# Tuning a nanobody against a Planctomycetales protein

The target is a carboxypeptidase regulatory-like domain-containing protein from a Planctomycetales bacterium.

Target sequence: MNQRAHRAWWCCVVVCLIASACGKAEYGEKGVVVRGRIVQNGEPLPLDRPDVGLGVVELKLIPQGANDPMDFASARGDGKFEFIGEGQGVKPGTYRLAVLHYKSGPGTDELQGKLDETNTQITLTVPADQMGDAYDAGDVELSEHLQ

Starting nanobody, numbered sequentially along its chain: QVQLVESGGGSVQAGGSLRLSCAASGNTRKIIDVGWFRQAPGKEREGVAALRVRIGVPYYADSVKGRFTVSLDNAKNTVYLQMNSLKPEDTALYYCAASTGNGPFGTLDEKDYNYWGQGTQVTVSA

This is the structural model for those sequences.
Amino acid sequence: MNQRAHRAWWCCVVVCLIASACGKAEYGEKGVVVRGRIVQNGEPLPLDRPDVGLGVVELKLIPQGANDPMDFASARGDGKFEFIGEGQGVKPGTYRLAVLHYKSGPGTDELQGKLDETNTQITLTVPADQMGDAYDAGDVELSEHLQ
Amino acid sequence: QVQLVESGGGSVQAGGSLRLSCAASGNTRKIIDVGWFRQAPGKEREGVAALRVRIGVPYYADSVKGRFTVSLDNAKNTVYLQMNSLKPEDTALYYCAASTGNGPFGTLDEKDYNYWGQGTQVTVSA
Repeated sequence: MNQRAHRAWWCCVVVCLIASACGKAEYGEKGVVVRGRIVQNGEPLPLDRPDVGLGVVELKLIPQGANDPMDFASARGDGKFEFIGEGQGVKPGTYRLAVLHYKSGPGTDELQGKLDETNTQITLTVPADQMGDAYDAGDVELSEHLQ
Repeated sequence: QVQLVESGGGSVQAGGSLRLSCAASGNTRKIIDVGWFRQAPGKEREGVAALRVRIGVPYYADSVKGRFTVSLDNAKNTVYLQMNSLKPEDTALYYCAASTGNGPFGTLDEKDYNYWGQGTQVTVSA
């Protein structure tokens, strides 16, 4: 039962920080990078031609008590997503997560607005002890939040 | 405040290709959407393509689907419009536009965009 927790995302984090020339990339407040995976019954949502950018799962991160999103992300073929805020992550706290399933591109949300910014009851709590680092929310199972 | 500068316009024969660039400067971190619009002489300005920057999935007007492609270079704060298989009816002044608001995903409605470039001319001869 060995874990490979450090392999892929370590490389991405290190490369991004180095490529950003650290001194130039430190504008904005430190926060927590929020990662996870969108699933329905354990599987990523189906997308038409995600290889060419046609289908997409749009995600919006909305502070608890707010109406407007503070960050946007997408989940592609494998369902994985990442919220980076202004570049260094989002502030710790509780957020609502909106999910819009544009299977064939903008126009039709296959979830019919059930998880949009008005209706979503999905919440994510971003821990304060991950400031300057990343938080993995794991699998966000949509079937638990759909009737 | 955001400034947008288009470039890459020019003249080409039908069937040809051009790539337009839209360089963004100023407070570019607030940009949520970038759009390409065009205006032919005597006509209303119309949306051509839109891109929600954080999402990276563009949306296109039906008249250009399959021929035009939007791409983003985050390191240069530049959005590109690759225009292939150009037709005389693509002749227009092309504008880059940006929005810092939470408008509809994929919007091609110019009222959803609050920053505009000065435009670059594309002329396609038969």

All structures here are predicted, and the binding outcomes are computed from them rather than measured.

## The CDR2 and CDR3 contacts

The Y59R+N102G mutant should, by prediction, bind less tightly than the starting design. Binder Tyr59 in CDR2 rests against target Pro106, and binder Asn102 in CDR3 against target Pro69. The mutant cannot be placed reliably on the target, and we cannot tell which substitution is responsible.

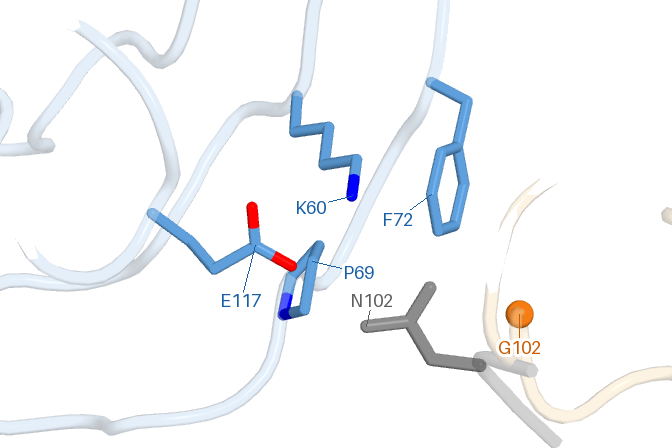
N102G near target Lys60, Pro69, Phe72 and Glu117, with the old side chain gray, the new one orange and target residues blue. In every panel, a dashed line is a polar contact in that particular model; the discussion ignores those that don't recur across predictions.

The V57F+F105A mutant is predicted to bind less avidly than the running best, still the starting design. Binder Val57 in CDR2 meets target Gly53 and Val56, while binder Phe105 in CDR3 covers target Val56, Glu58, Tyr102 and Pro106. No dependable pose emerges, and either the added bulk or the lost ring could be the cause.

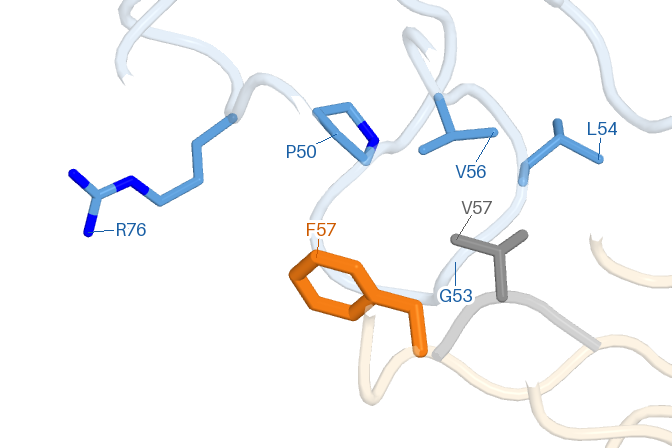
V57F near target Gly53, Leu54, Val56 and Arg76.

Following R54K+I55L, predicted binding is enhanced, and this CDR2 pair is carried forward. Like the arginine, binder Lys54 forms a salt bridge with target Asp71, leans on Phe72 and hydrogen-bonds to the Gly85 backbone. Binder Leu55 keeps isoleucine's contacts with target Glu58, Ala73 and Ser74 but releases Phe72. The fit may be easier, though the contacts show no obvious gain and neither substitution can be credited alone.

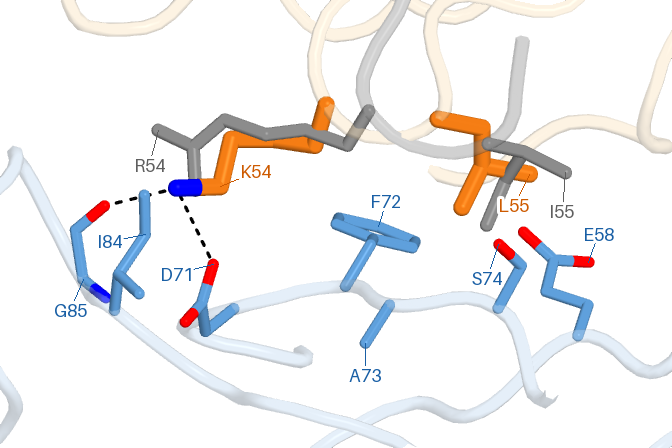
R54K+I55L among target Glu58, Asp71, Phe72, Ala73, Ser74 and Gly85.

The binder bearing F105Y+Y113W outperforms the running best in the prediction, and both CDR3 substitutions stay. Binder Tyr105 lies against target Val56, Tyr102 and Pro106, as phenylalanine does in the preceding design, preserving an aromatic face against largely nonpolar partners. Binder position 113 has no lasting target contact with either side chain, so the source of the gain is unclear.

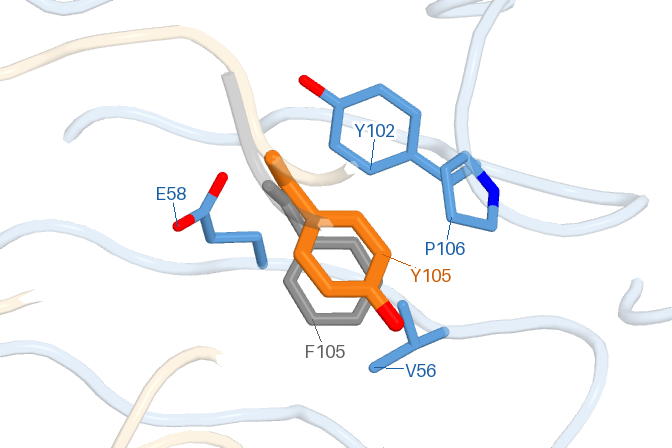
F105Y beside target Val56, Glu58, Tyr102 and Pro106.

## The Pro106 side and the flanking loops

If Y105K is applied, binding is expected to fall sharply. The binder loses the ring that covers target Val56, Tyr102 and Pro106, and the model no longer settles on a pose. A flexible, charged chain is presumably a poor replacement for that flat surface.

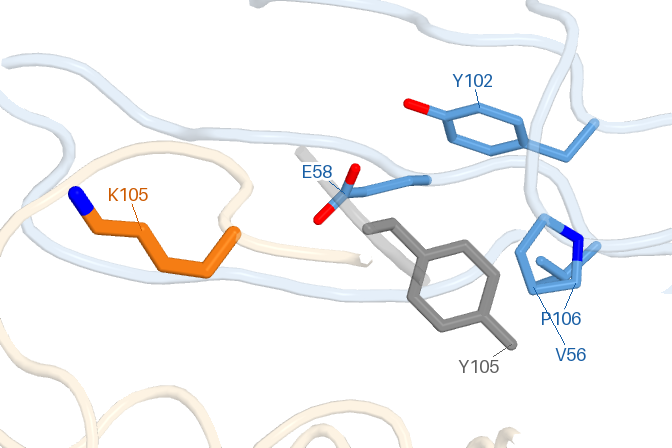
Y105K laid onto the earlier design's pose, near target Val56, Glu58, Tyr102 and Pro106.

The model suggests that V57E leaves affinity far lower than before. Binder Glu57 touches target Gly53 just as valine does, so the contacts do not explain the drop. One possibility is that the carboxylate gives up water at the interface without finding a compensating partner.

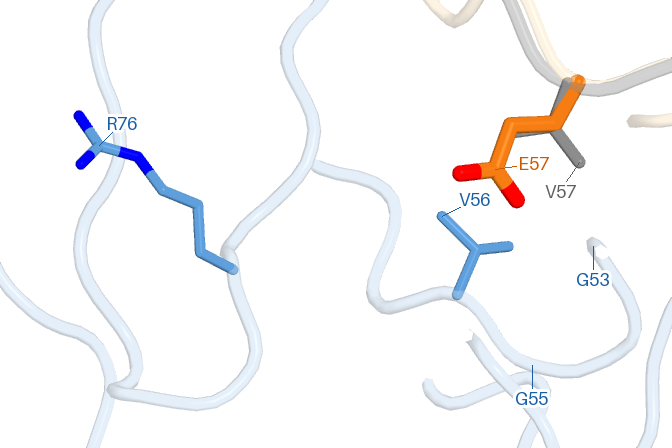
V57E near target Gly53, Gly55, Val56 and Arg76.

The N102Y mutant should bind less tightly than the running best, according to the model. Binder Asn102 here touches target Pro69 and hydrogen-bonds to Glu117. Tyrosine keeps Pro69 and reaches target Asp68 and Phe72, but loses the hydrogen bond, which seems to be worth more than the extra packing.

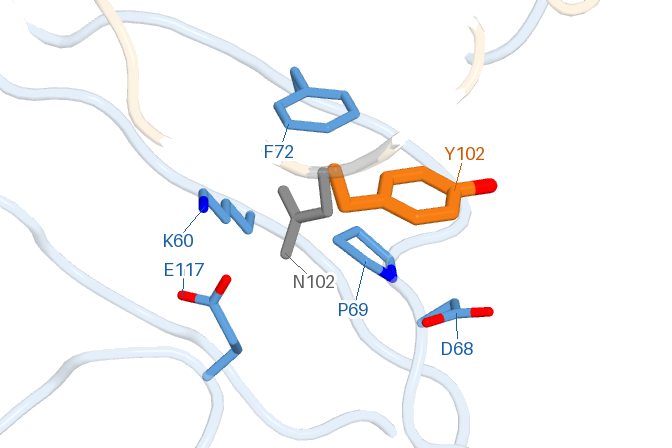
N102Y among target Lys60, Asp68, Pro69, Phe72 and Glu117.

The Y59K mutant is predicted to bind about as well as the running best, and is not kept. Lysine still reaches target Pro106, but the pose shifts. Binder Arg52, Leu55 and Val57 gain packing with target Glu58, Val56 and Leu54, respectively. Meanwhile binder Arg52 and Lys54 leave target Phe72, and the lysine's salt bridge to Asp71 breaks. Gains and losses apparently cancel.

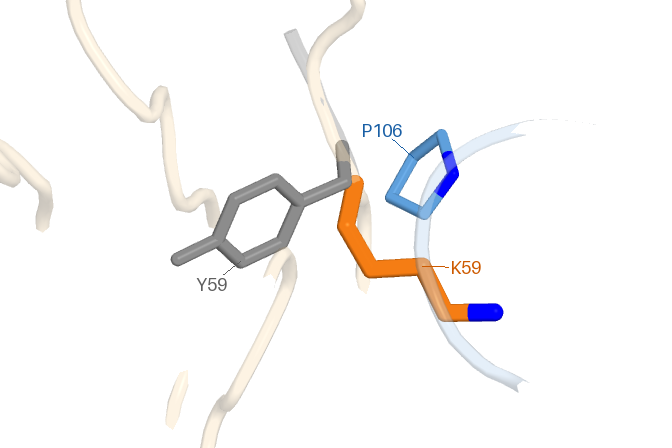
Y59K beside target Pro106, with the old binder laid onto the new pose.

Following Y105S, computed binding is greatly reduced, and the binder's placement becomes uncertain. Serine offers a hydroxyl but is too short to span target Val56, Tyr102 and Pro106, which suggests that tyrosine's value lies mainly in its ring.

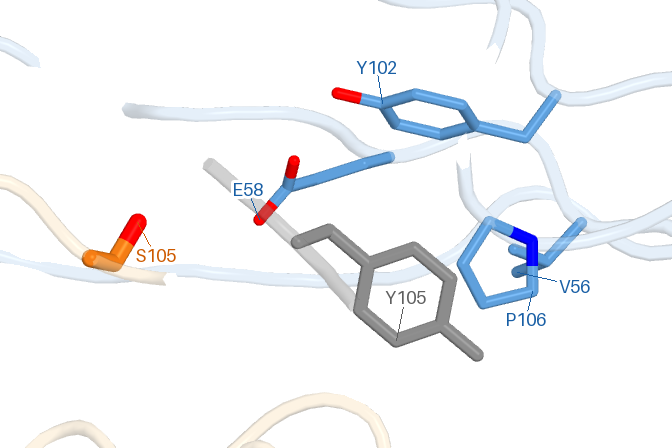
Y105S laid onto the earlier design's pose, near target Val56, Glu58, Tyr102 and Pro106.

The binder bearing G106F badly underperforms the running best in the prediction. Binder Gly106 only grazes target Pro106, yet with phenylalanine there no reliable complex forms. There may be no room for a ring, or CDR3 may need glycine's backbone freedom to position the adjacent Tyr105.

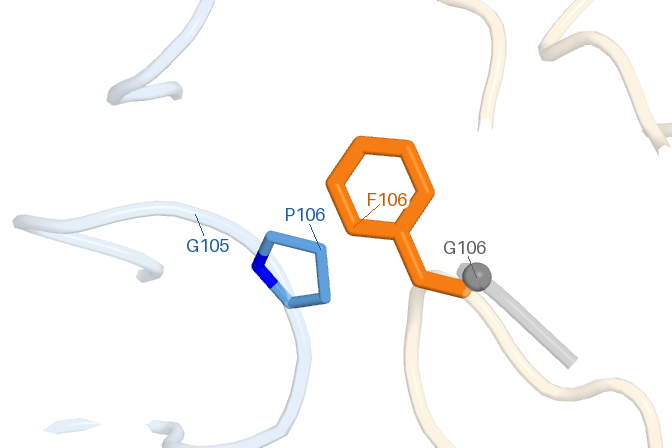
G106F near target Gly105 and Pro106.

If Y105A is applied, predicted binding drops steeply, again without a trustworthy pose. Alanine adds neither charge nor bulk, so simply removing the binder's ring from target Val56, Tyr102 and Pro106 appears sufficient. That agrees with the lysine and serine mutants, and could account for the V57F+F105A result.

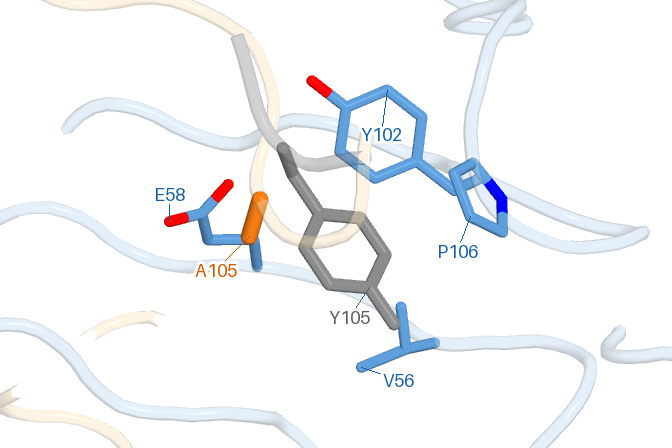
Y105A near target Val56, Glu58, Tyr102 and Pro106.

## Around target Phe72 and Glu117

The model suggests that I32P, in CDR1, leaves affinity lower than before. Proline keeps isoleucine's contact with target Phe72, but the pose moves. Binder Arg52 and Lys54 both lose Phe72, and Lys54 loses its hydrogen bond to the target Gly85 backbone. New contacts from binder Arg52, Leu55 and Val57 to target Glu58, Val56 and Pro106 seem not to compensate. Proline's constrained backbone may be what displaces the binder.

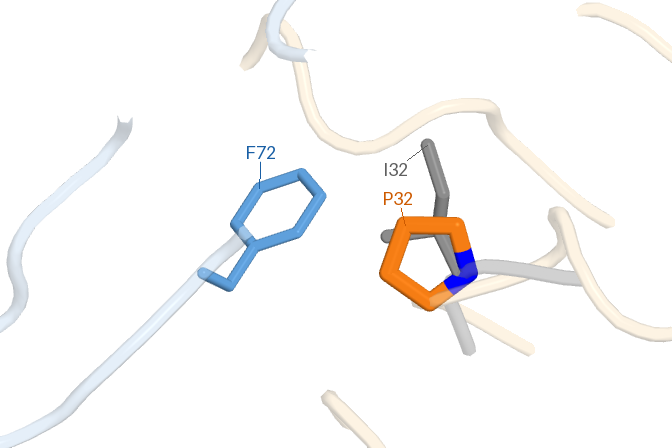
I32P against target Phe72.

The N102D mutant should, on the computed evidence, bind less tightly than the running best. Binder Asp102 retains target Pro69 and gains a salt bridge to Lys60, but puts a negative charge beside Glu117, where asparagine makes a hydrogen bond. With opposite target charges so close, a neutral amide probably suits this spot better.

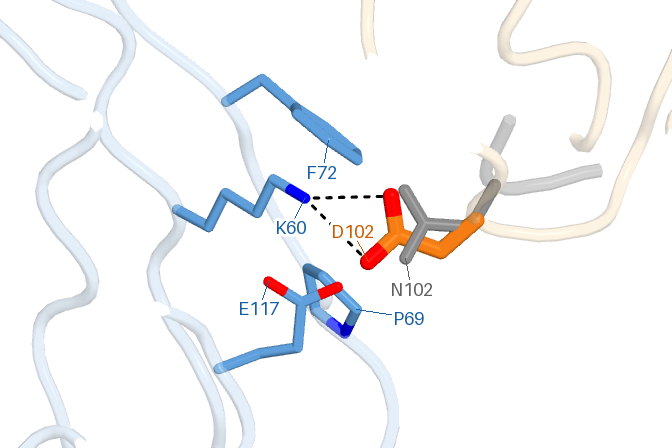
N102D among target Lys60, Pro69, Phe72 and Glu117.

The N102G mutant is expected to bind less avidly than the running best. Glycine gives up the packing against target Pro69 and merely brushes Lys60, Phe72 and Glu117. All three replacements of binder Asn102 forfeit the Glu117 hydrogen bond, making it a plausible common cause. This substitution may also have contributed to the Y59R+N102G loss.

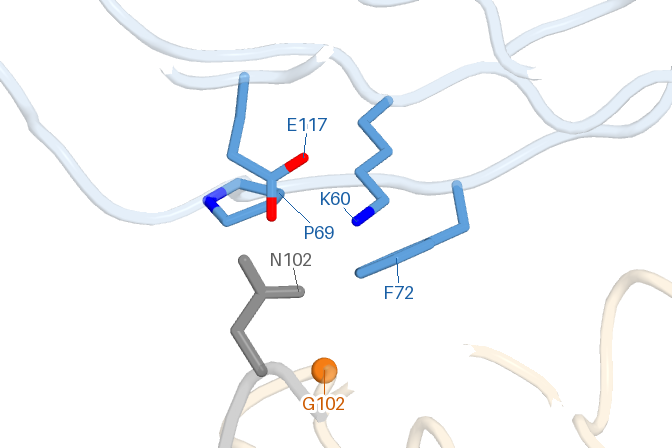
N102G near target Lys60, Pro69, Phe72 and Glu117.

## CDR3 and the target strand facing CDR2

Following G101N, modelled binding is enhanced, and this mutant becomes the running best. Neither glycine nor asparagine at this CDR3 position touches the target consistently, so contacts offer no explanation. Replacing a flexible glycine might steady the loop next to binder Asn102.

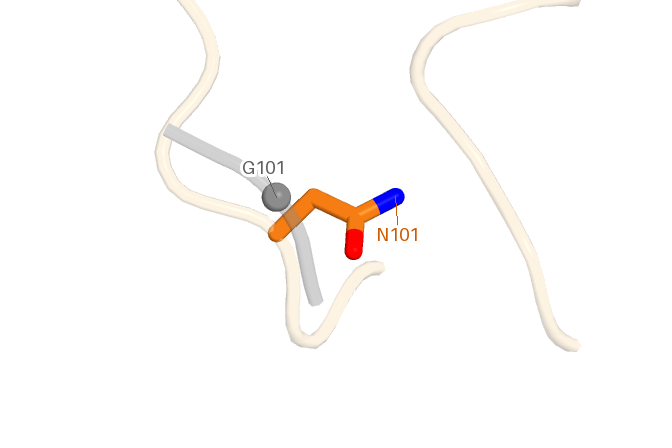
G101N, with no target residue close enough to be drawn.

The binder bearing L55V is predicted to underperform the running best. Binder Leu55 sits against target Glu58, Ala73 and Ser74, whereas the shorter valine only skims these and Val56. The pose shifts, bringing binder Val57 onto target Val56 and binder Tyr105 onto Glu58, apparently without making up the loss. Reach seems to matter here, though isoleucine is equally large, so branching near the backbone may count too.

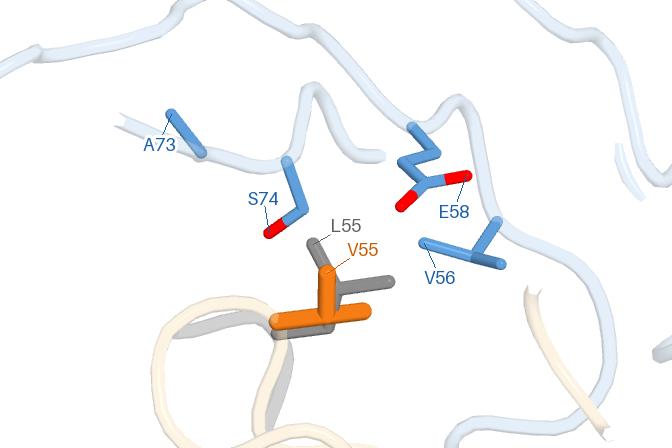
L55V near target Val56, Glu58, Ala73 and Ser74.

If G103S is applied, binding is expected to go up, and the substitution is kept. Binder position 103 makes no persistent target contact before or after. As with G101N, a less flexible CDR3 is a reasonable but unproven explanation.

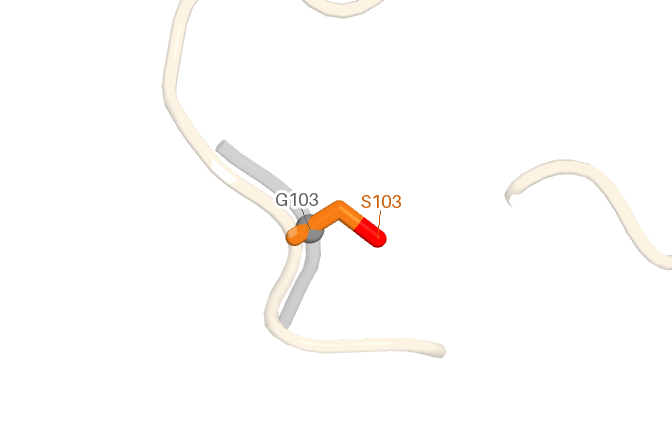
G103S, with no target residue close enough to be drawn.

## The interface as a whole

The best design overall carries R54K+I55L+G101N+G103S+F105Y+Y113W. It is predicted to bind far better than the starting nanobody, with a confidently modelled interface.

Final sequence: QVQLVESGGGSVQAGGSLRLSCAASGNTRKIIDVGWFRQAPGKEREGVAALRVKLGVPYYADSVKGRFTVSLDNAKNTVYLQMNSLKPEDTALYYCAASTNNSPYGTLDEKDWNYWGQGTQVTVSA

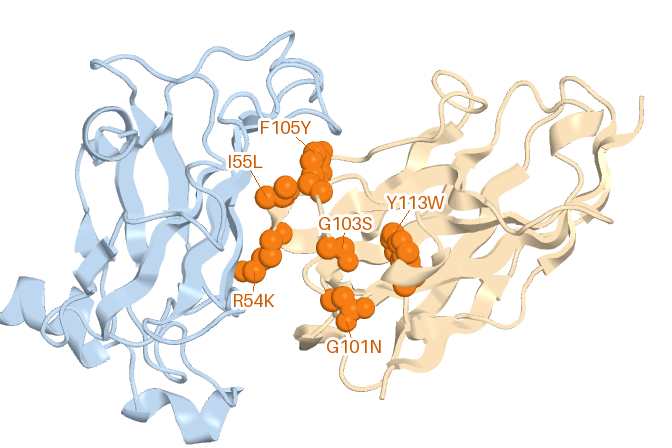
The final complex, with the target pale blue, the binder pale orange and side chains that differ from the start as orange spheres.

The predictions favor an aromatic ring at binder position 105, covering target Val56, Tyr102 and Pro106, with glycine beside it at 106. They favor asparagine at binder position 102, which in the final model touches target Pro69 and hydrogen-bonds to both Lys60 and Glu117. Leucine at 55 suits the target's Ala73 and Ser74 strand, and valine at 57 suits its Gly53 loop.

Positively charged binder residues meet the target's acids: Arg29 with Glu86, Arg52 with Glu58 despite nearby Lys60, and Lys54 with Asp71. The arginines are never varied, so their importance is untested. Binder Ile32, Arg52 and Lys54 gather around target Phe72, while binder position 59 tolerates tyrosine or lysine against target Pro106. Away from direct contact, small polar residues are preferred to glycine at binder positions 101 and 103.

The changes to avoid in the binder, by these predictions, are losing the ring at 105, adding bulk at 106, placing an acid at 57, trading away the amide at 102, shortening 55 and putting proline at 32.